Mutating a nanobody against a beetle MADF domain protein

The target was a MADF domain-containing protein from Acanthoscelides obtectus.

Target sequence: MSTENLIELVEMHPSIWNKSCEQYKDRYEKEKAWIEIARRIFQDWDTLGKKERNKKLDALKKKWKNINDSLRKYLDTRSGDAAKKRNMYTLRP

Starting nanobody, numbered sequentially along the chain: QVQLQESGGGLVQAGGSLRLSCAVSGIDFSSATMYWYRQAPGKQRELVAIITSSGRTEYADSAKGRFTISRDNTKNTVYLQMDNLKPEDTAVYYCNARRLLRQYWGQGTQVTVSS

Predicted structure:
Amino acid sequence: MSTENLIELVEMHPSIWNKSCEQYKDRYEKEKAWIEIARRIFQDWDTLGKKERNKKLDALKKKWKNINDSLRKYLDTRSGDAAKKRNMYTLRP
Amino acid sequence: QVQLQESGGGLVQAGGSLRLSCAVSGIDFSSATMYWYRQAPGKQRELVAIITSSGRTEYADSAKGRFTISRDNTKNTVYLQMDNLKPEDTAVYYCNARRLLRQYWGQGTQVTVSS
């Protein structure tokens, strides 16, 4: 599974990342989103036992965290302070 | 200076149609994922539709079959075609963009559906 494909799958589930989303505060909705992502990524998902499913879910969440951390670090070194301030503008508090 | 500007809202009779537009400047639109949200009075903001940079779409259950999200990368614009509108669709509709872990919001456009 490519890094780009995981990023796109997460973007399709705002409950994971968007604090303005109603579902963001709901742990059940977040876990459901991760399960849907895992089902798309692992062809054998439906045949796995609970322990193996949990291991795969934890691995996906860790991969996402590492991608997220790497992109933030890249943006900090490339954008500069002025560009970063403009990118942090929201039209809503 | 990223800007998202919604337009196309207004008052419409139940059963009618509206097309919302959101013009985006200040980011690479073709690589952004675009979203429409709405917020009715006294309710939390809810997702309506998603279109990714690759063109994949997803809809909330309340929108499926009636709303269509699309994008025109030559005009840096995302659209929401809303058909068979109901009074329950009355809300402020917001455009939202995500690129490189940043997100940006428009100011919203009012949609009012009268019975």

All structures and binding changes described here were predicted by computation, not measured.

The first mutant combined S53K in CDR2 with Y104W in CDR3, and its predicted hold on the target was stronger. Ser53 had made no lasting contact, whereas the lysine reached the target's Glu4 for a salt bridge, and the backbone of neighbouring Ser54 gained a hydrogen bond to the target's Glu8. Tyr104 had only grazed the target's Tyr89, and the tryptophan found no stable partner. A positive charge beside an acidic helix was the likelier explanation, though the mutations were not tested separately. This became the working design.

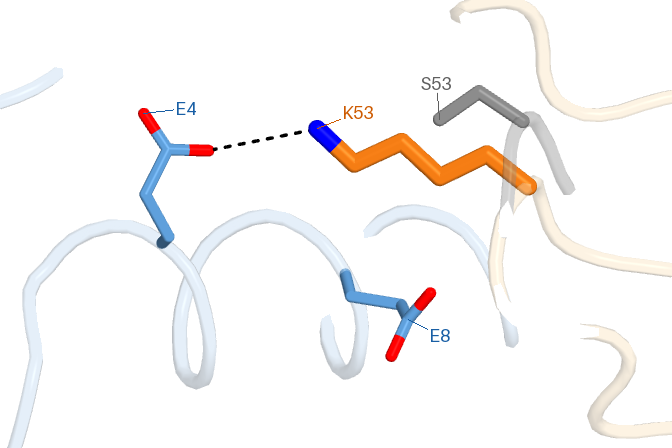
S53K beside the target's Glu4 and Glu8, with the old side chain in gray, the new one in orange and target residues in blue. Here and below, any dashes link polar atoms that lie close in one sampled model; the text goes by what most predictions agree on, which may be fewer bonds.

R98V, in CDR3, seemed to leave predicted affinity about where it was. Arg98 had rested against the target's Trp17, and valine kept that contact while also touching Glu11, suggesting that the positive charge was dispensable here. Contacts appeared elsewhere, including with the target's Cys21 and Trp64, while CDR2 lost polar bonds to Asn5 and Glu8. Arg98 was retained.

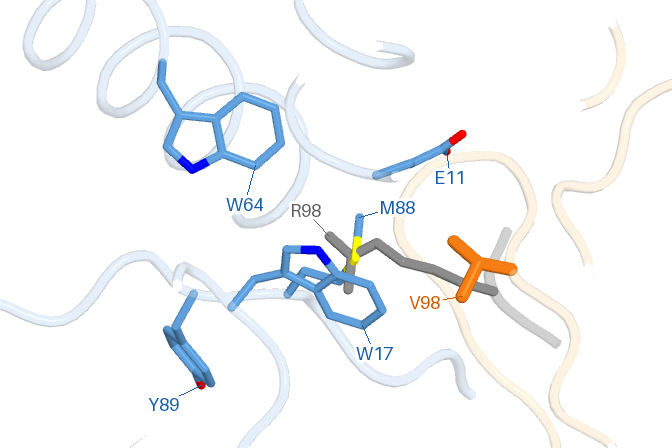
R98V with the target's Glu11, Trp17 and Trp64.

The mutant carrying Y35F in CDR1 and R56P in CDR2 showed poorer binding in the model. Phenylalanine still lay against the target's Pro14 and Trp17, but without the hydroxyl it could not hydrogen bond to the backbone of Glu11. Arg56 had formed a salt bridge with the target's Glu8, a hydrogen bond to Asn5 and a contact with Met12, whereas proline merely brushed Glu8 and Met12. Either loss could have been responsible, and neither mutation was kept.

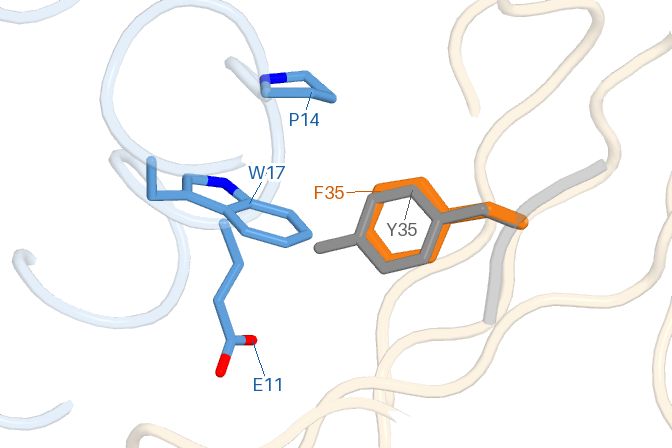
Y35F with the target's Glu11, Pro14 and Trp17.

Grafting Y35S and R98K onto the working design greatly loosened its predicted grip. Serine was too short to replace any of Tyr35's contacts with the target's Glu11, Pro14 and Trp17. Lys98 touched Glu11 and Trp17, as the tolerated valine had, so suspicion fell mainly on the missing aromatic ring at 35. The pair was dropped.

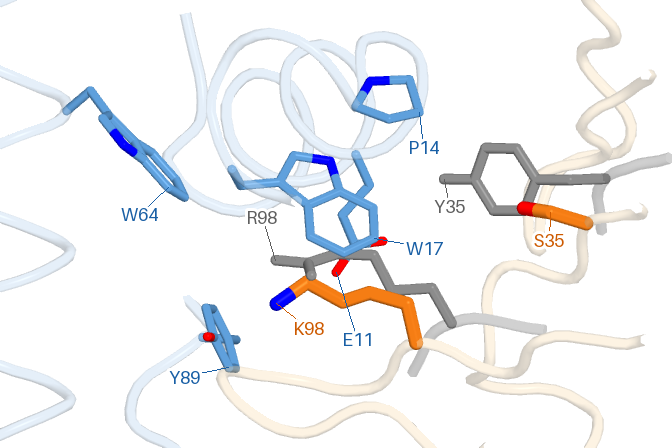
Y35S and R98K near the target's Glu11, Pro14 and Trp17.

With R98G and L101V, both in CDR3, the modelled hold was weaker. Glycine gave up the contact with the target's Trp17. Leu101 had spanned Leu71, Arg72 and Leu75 on a target helix, but valine reached only Leu71. The nanobody also shifted, losing CDR2 bonds to Asn5 and Glu8 and bringing its own Glu46 near the target's like-charged Glu22. The blame could not be divided between the mutations, and the working design stood.

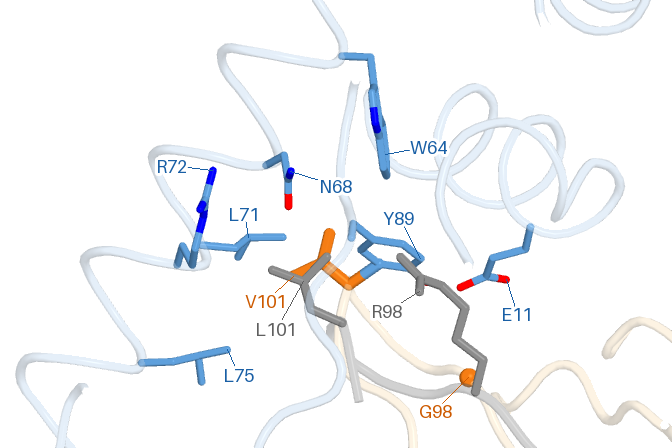
R98G and L101V among the target's Glu11, Leu71, Arg72 and Leu75.

I50F, in CDR2, left the expected affinity far lower. Ile50 had nestled against the target's Met12 and Pro14, and with phenylalanine the nanobody could no longer be placed reliably. Both side chains are hydrophobic, so the likely trouble was a large, rigid ring in a space that suited isoleucine. Ile50 stayed.

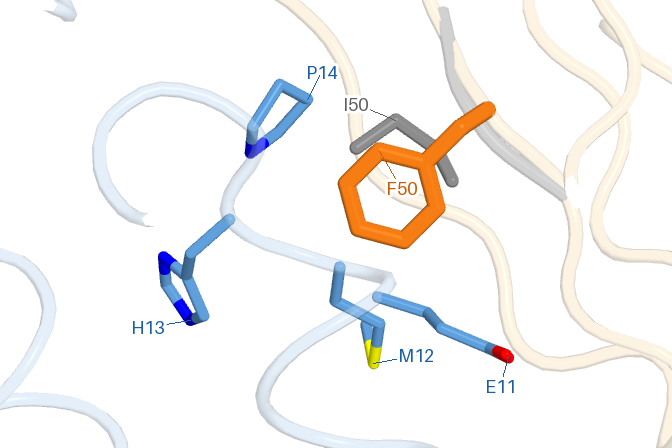
I50F laid onto the earlier design's pose, beside the target's Met12, His13 and Pro14.

The R98W mutant showed poorer predicted binding. Tryptophan touched the target's Glu11 and Trp17, just as valine had, but the nanobody's Lys53 lost its salt bridge to Glu4, and CDR2 hydrogen bonds to Asn5 and Glu8 also went. The bulkier ring may have disturbed the seating of the loops, although the tolerated valine had also cost CDR2 some bonds. It was not carried forward.

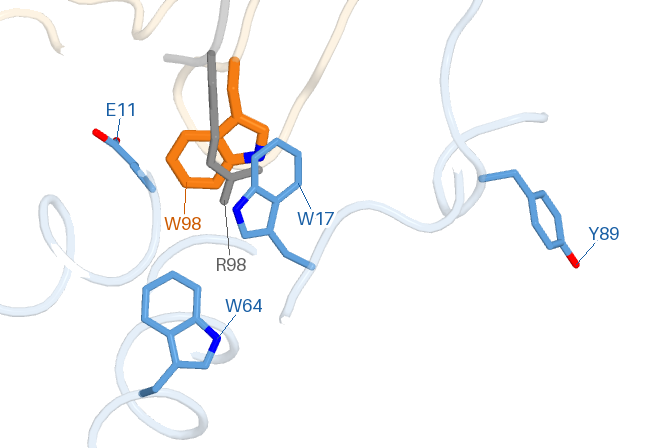
R98W with the target's Glu11, Trp17 and Trp64.

Adding R102I to CDR3 loosened the modelled grip. Arg102 had only skimmed the target's Met88, and isoleucine did little more, grazing Met88 and Leu75. Elsewhere, the nanobody's Gln103 came away from the target's Trp17 and the Ser54 backbone bond to Glu8 disappeared. The slight contacts at 102 did not themselves explain the decline. Arginine remained in place.

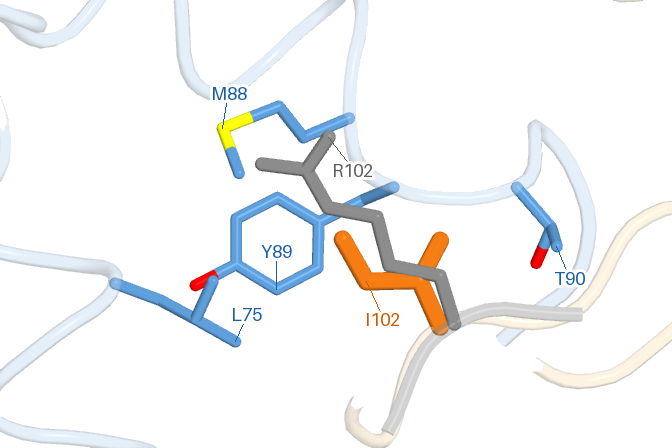
R102I near the target's Leu75, Met88 and Tyr89.

In the CDR2 mutant T52D, the predicted hold was much weaker. Thr52 had hydrogen bonded to the target's Glu8 while sitting against Met12, and the aspartate version gave no trustworthy arrangement of the complex. Replacing a hydrogen bond donor with a carboxylate beside a glutamate would be expected to repel it, and threonine's methyl group was lost too. The mutant was set aside.

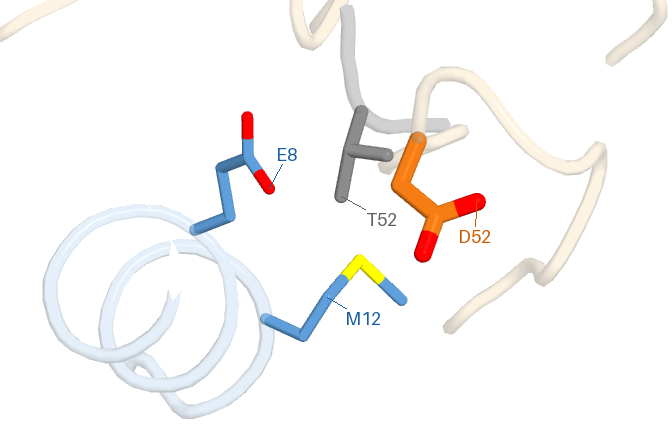
T52D beside the target's Glu8 and Met12.

T52K together with T57Y, also in CDR2, appeared to leave affinity far lower in the prediction. Again the nanobody's position was uncertain. Lysine offered the charge complementary to the target's Glu8, so this and the aspartate result suggested that threonine's compact shape mattered beyond charge. However, Thr57, which had lightly touched the target's Met12, became much larger at the same time and may have contributed. Both threonines were kept.

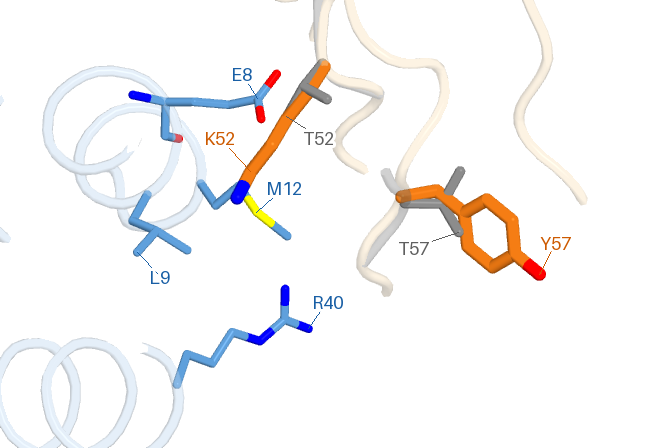
T52K and T57Y laid onto the earlier design's pose, near the target's Glu8, Leu9, Met12 and Arg40.

The CDR2 pair S54K and R56D showed poorer computed binding. Lys54 traded serine's hydrogen bonds to the target's Glu8 for a salt bridge, but Asp56 kept none of arginine's contacts with Asn5, Glu8 and Met12, and the nanobody's Lys53 let go of Glu4. Arg56 had sat close to the target's Arg40, yet removing that like-charge pairing apparently did not repay the losses. The working design was unchanged.

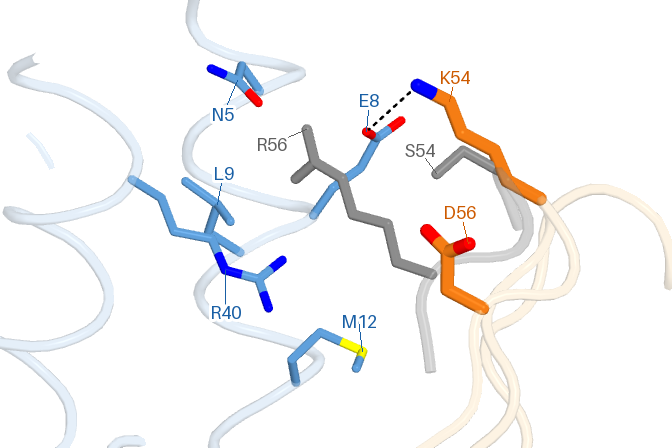
S54K and R56D with the target's Asn5, Glu8, Met12 and Arg40.

Introducing Q103T into CDR3 left the predicted grip essentially the same. Threonine preserved the contact with the target's Trp17 but lost glutamine's hydrogen bond to Asn18. That bond thus seemed expendable, perhaps because the nanobody's framework Tyr37 also engaged Asn18. With nothing gained, Gln103 stayed.

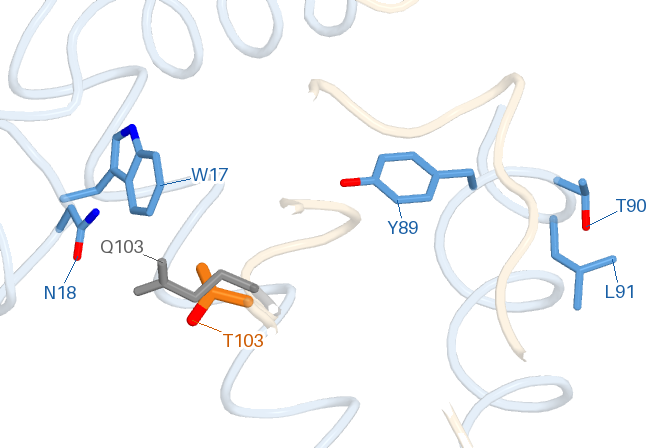
Q103T beside the target's Trp17 and Asn18.

In the mutant with Y35R and L101A, the modelled hold was far weaker, and no dependable binding geometry emerged. Arginine replaced the ring that had covered the target's Pro14 and Trp17 with a flexible, charged chain, while alanine removed most of the side chain facing Leu71, Arg72 and Leu75. Separate patches were probably undermined at once, and both mutations were discarded.

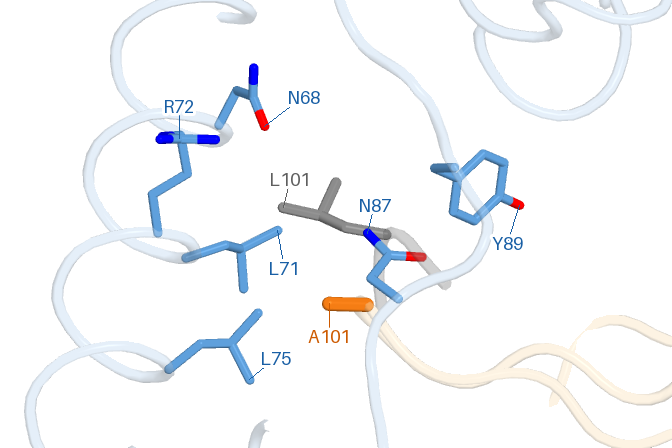
L101A facing the target's Leu71, Arg72 and Leu75.

L101T on its own raised the predicted affinity. Threonine kept leucine's contacts with the target's Leu71 and Arg72 and released Leu75, which the nanobody's Arg102 then took up. A smaller, partly polar residue may have let CDR3 settle better against this helix. The gain came despite Tyr35 losing some contact with the target's Glu11 and Arg56 its hydrogen bond to Asn5. This mutant became the working design.

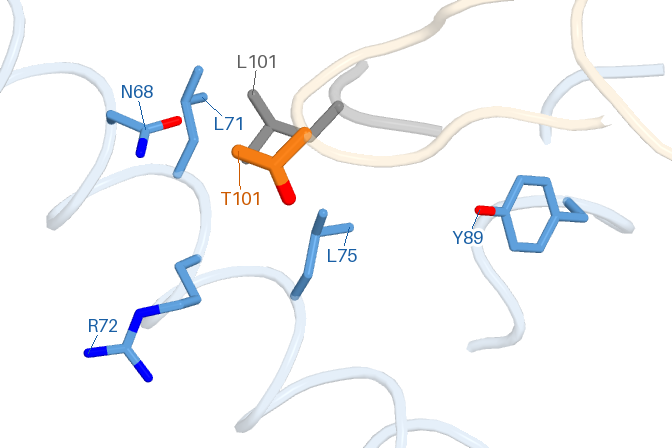
L101T with the target's Asn68, Leu71, Arg72 and Leu75.

The T101F mutant showed far poorer predicted binding. The ring still touched the target's Leu71 but left Arg72 for Ile7, Trp64 and Ile67. The nanobody shifted, and its Leu100 and Arg102 both lost hold of the target's Leu75. The new hydrophobic contacts seemed to come at the price of displacing the loop, so Thr101 was retained.

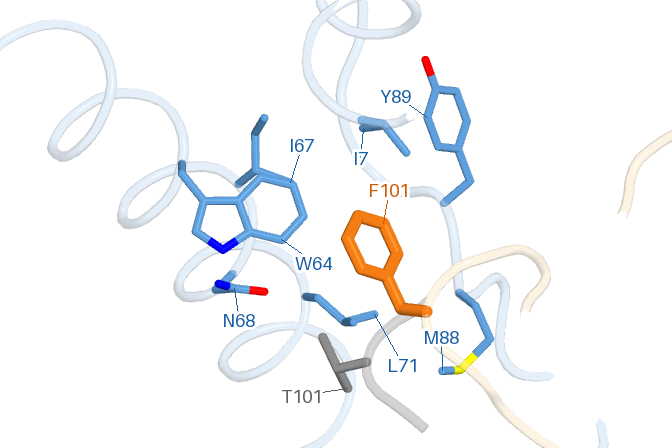
T101F among the target's Ile7, Trp64, Ile67 and Leu71.

Putting R56I in CDR2 and N96F in CDR3 onto the working design loosened its computed grip. Isoleucine still met the target's Met12 but forfeited the salt bridge to Glu8. Phe96 lay against the target's Trp17, which asparagine had only grazed, while the nanobody's Gln103 lost its bond to Asn18. Every replacement of Arg56 had now accompanied a decline, though always alongside another mutation. Neither change was adopted.

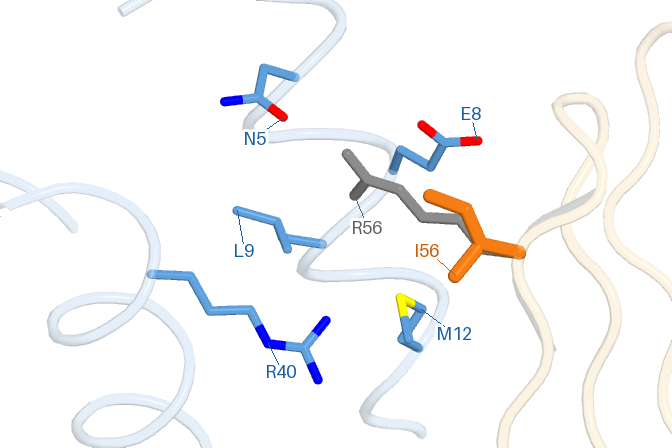
R56I near the target's Glu8, Met12 and Arg40.

With E58K in CDR2 and R102L in CDR3, the predicted hold was stronger. Glu58 had hardly reached the target's Met12, whereas lysine hydrogen bonded to the Met12 backbone and to His13. Leu102 maintained the contact with the target's Leu75, a natural hydrophobic partner, but gave up arginine's hydrogen bond to Tyr89. The lysine's new bonds offered the clearer explanation, although neither mutation was tested alone. Both were kept.

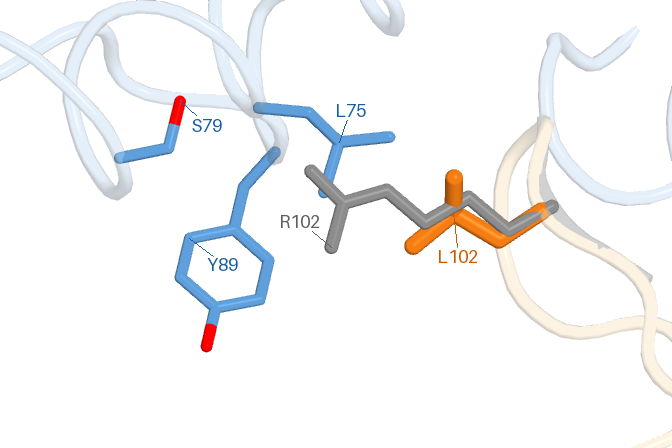
R102L with the target's Leu75, Ser79 and Tyr89.

That mutant was the best overall, carrying S53K, E58K, L101T, R102L and Y104W. It was predicted to bind far better than the starting nanobody, with a confidently modelled interface.

Final sequence: QVQLQESGGGLVQAGGSLRLSCAVSGIDFSSATMYWYRQAPGKQRELVAIITKSGRTKYADSAKGRFTISRDNTKNTVYLQMDNLKPEDTAVYYCNARRLTLQWWGQGTQVTVSS

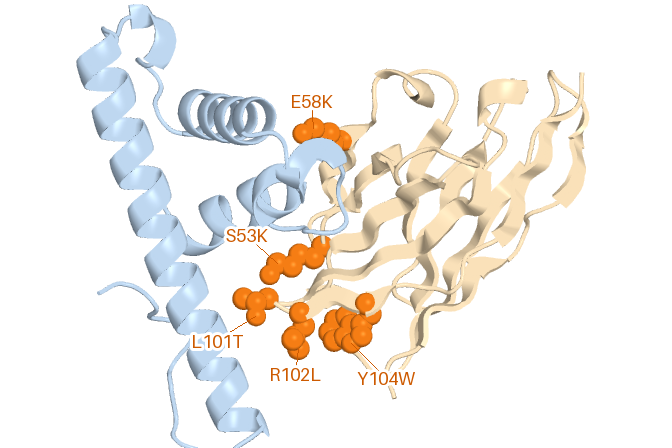
The final complex, with the target in pale blue, the nanobody in pale orange and side chains that differ from the start as orange spheres.

Taken together, the predictions favored a CDR2 that met the target's acidic first helix with positive charges and hydrogen bond donors: Lys53 at Glu4, Thr52, Ser54 and Arg56 around Glu8, and Lys58 at Met12 and His13. Beside these, they favored the compact Ile50 against the target's Met12 and Pro14, and Tyr35 with its ring over Pro14 and Trp17 and its hydroxyl on the Glu11 backbone. In CDR3, the preferred arrangement was a small threonine at 101 against the target's Leu71 and Arg72, flanked by leucines at 100 and 102 covering Leu75. Nanobody positions 98 and 103, both next to the target's Trp17, tolerated valine and threonine respectively. The models argued against large aromatics at 50, 98 and 101, against aspartate at 52 and, less directly because those mutations came in pairs, against lysine at 52 or giving up Tyr35 or Arg56.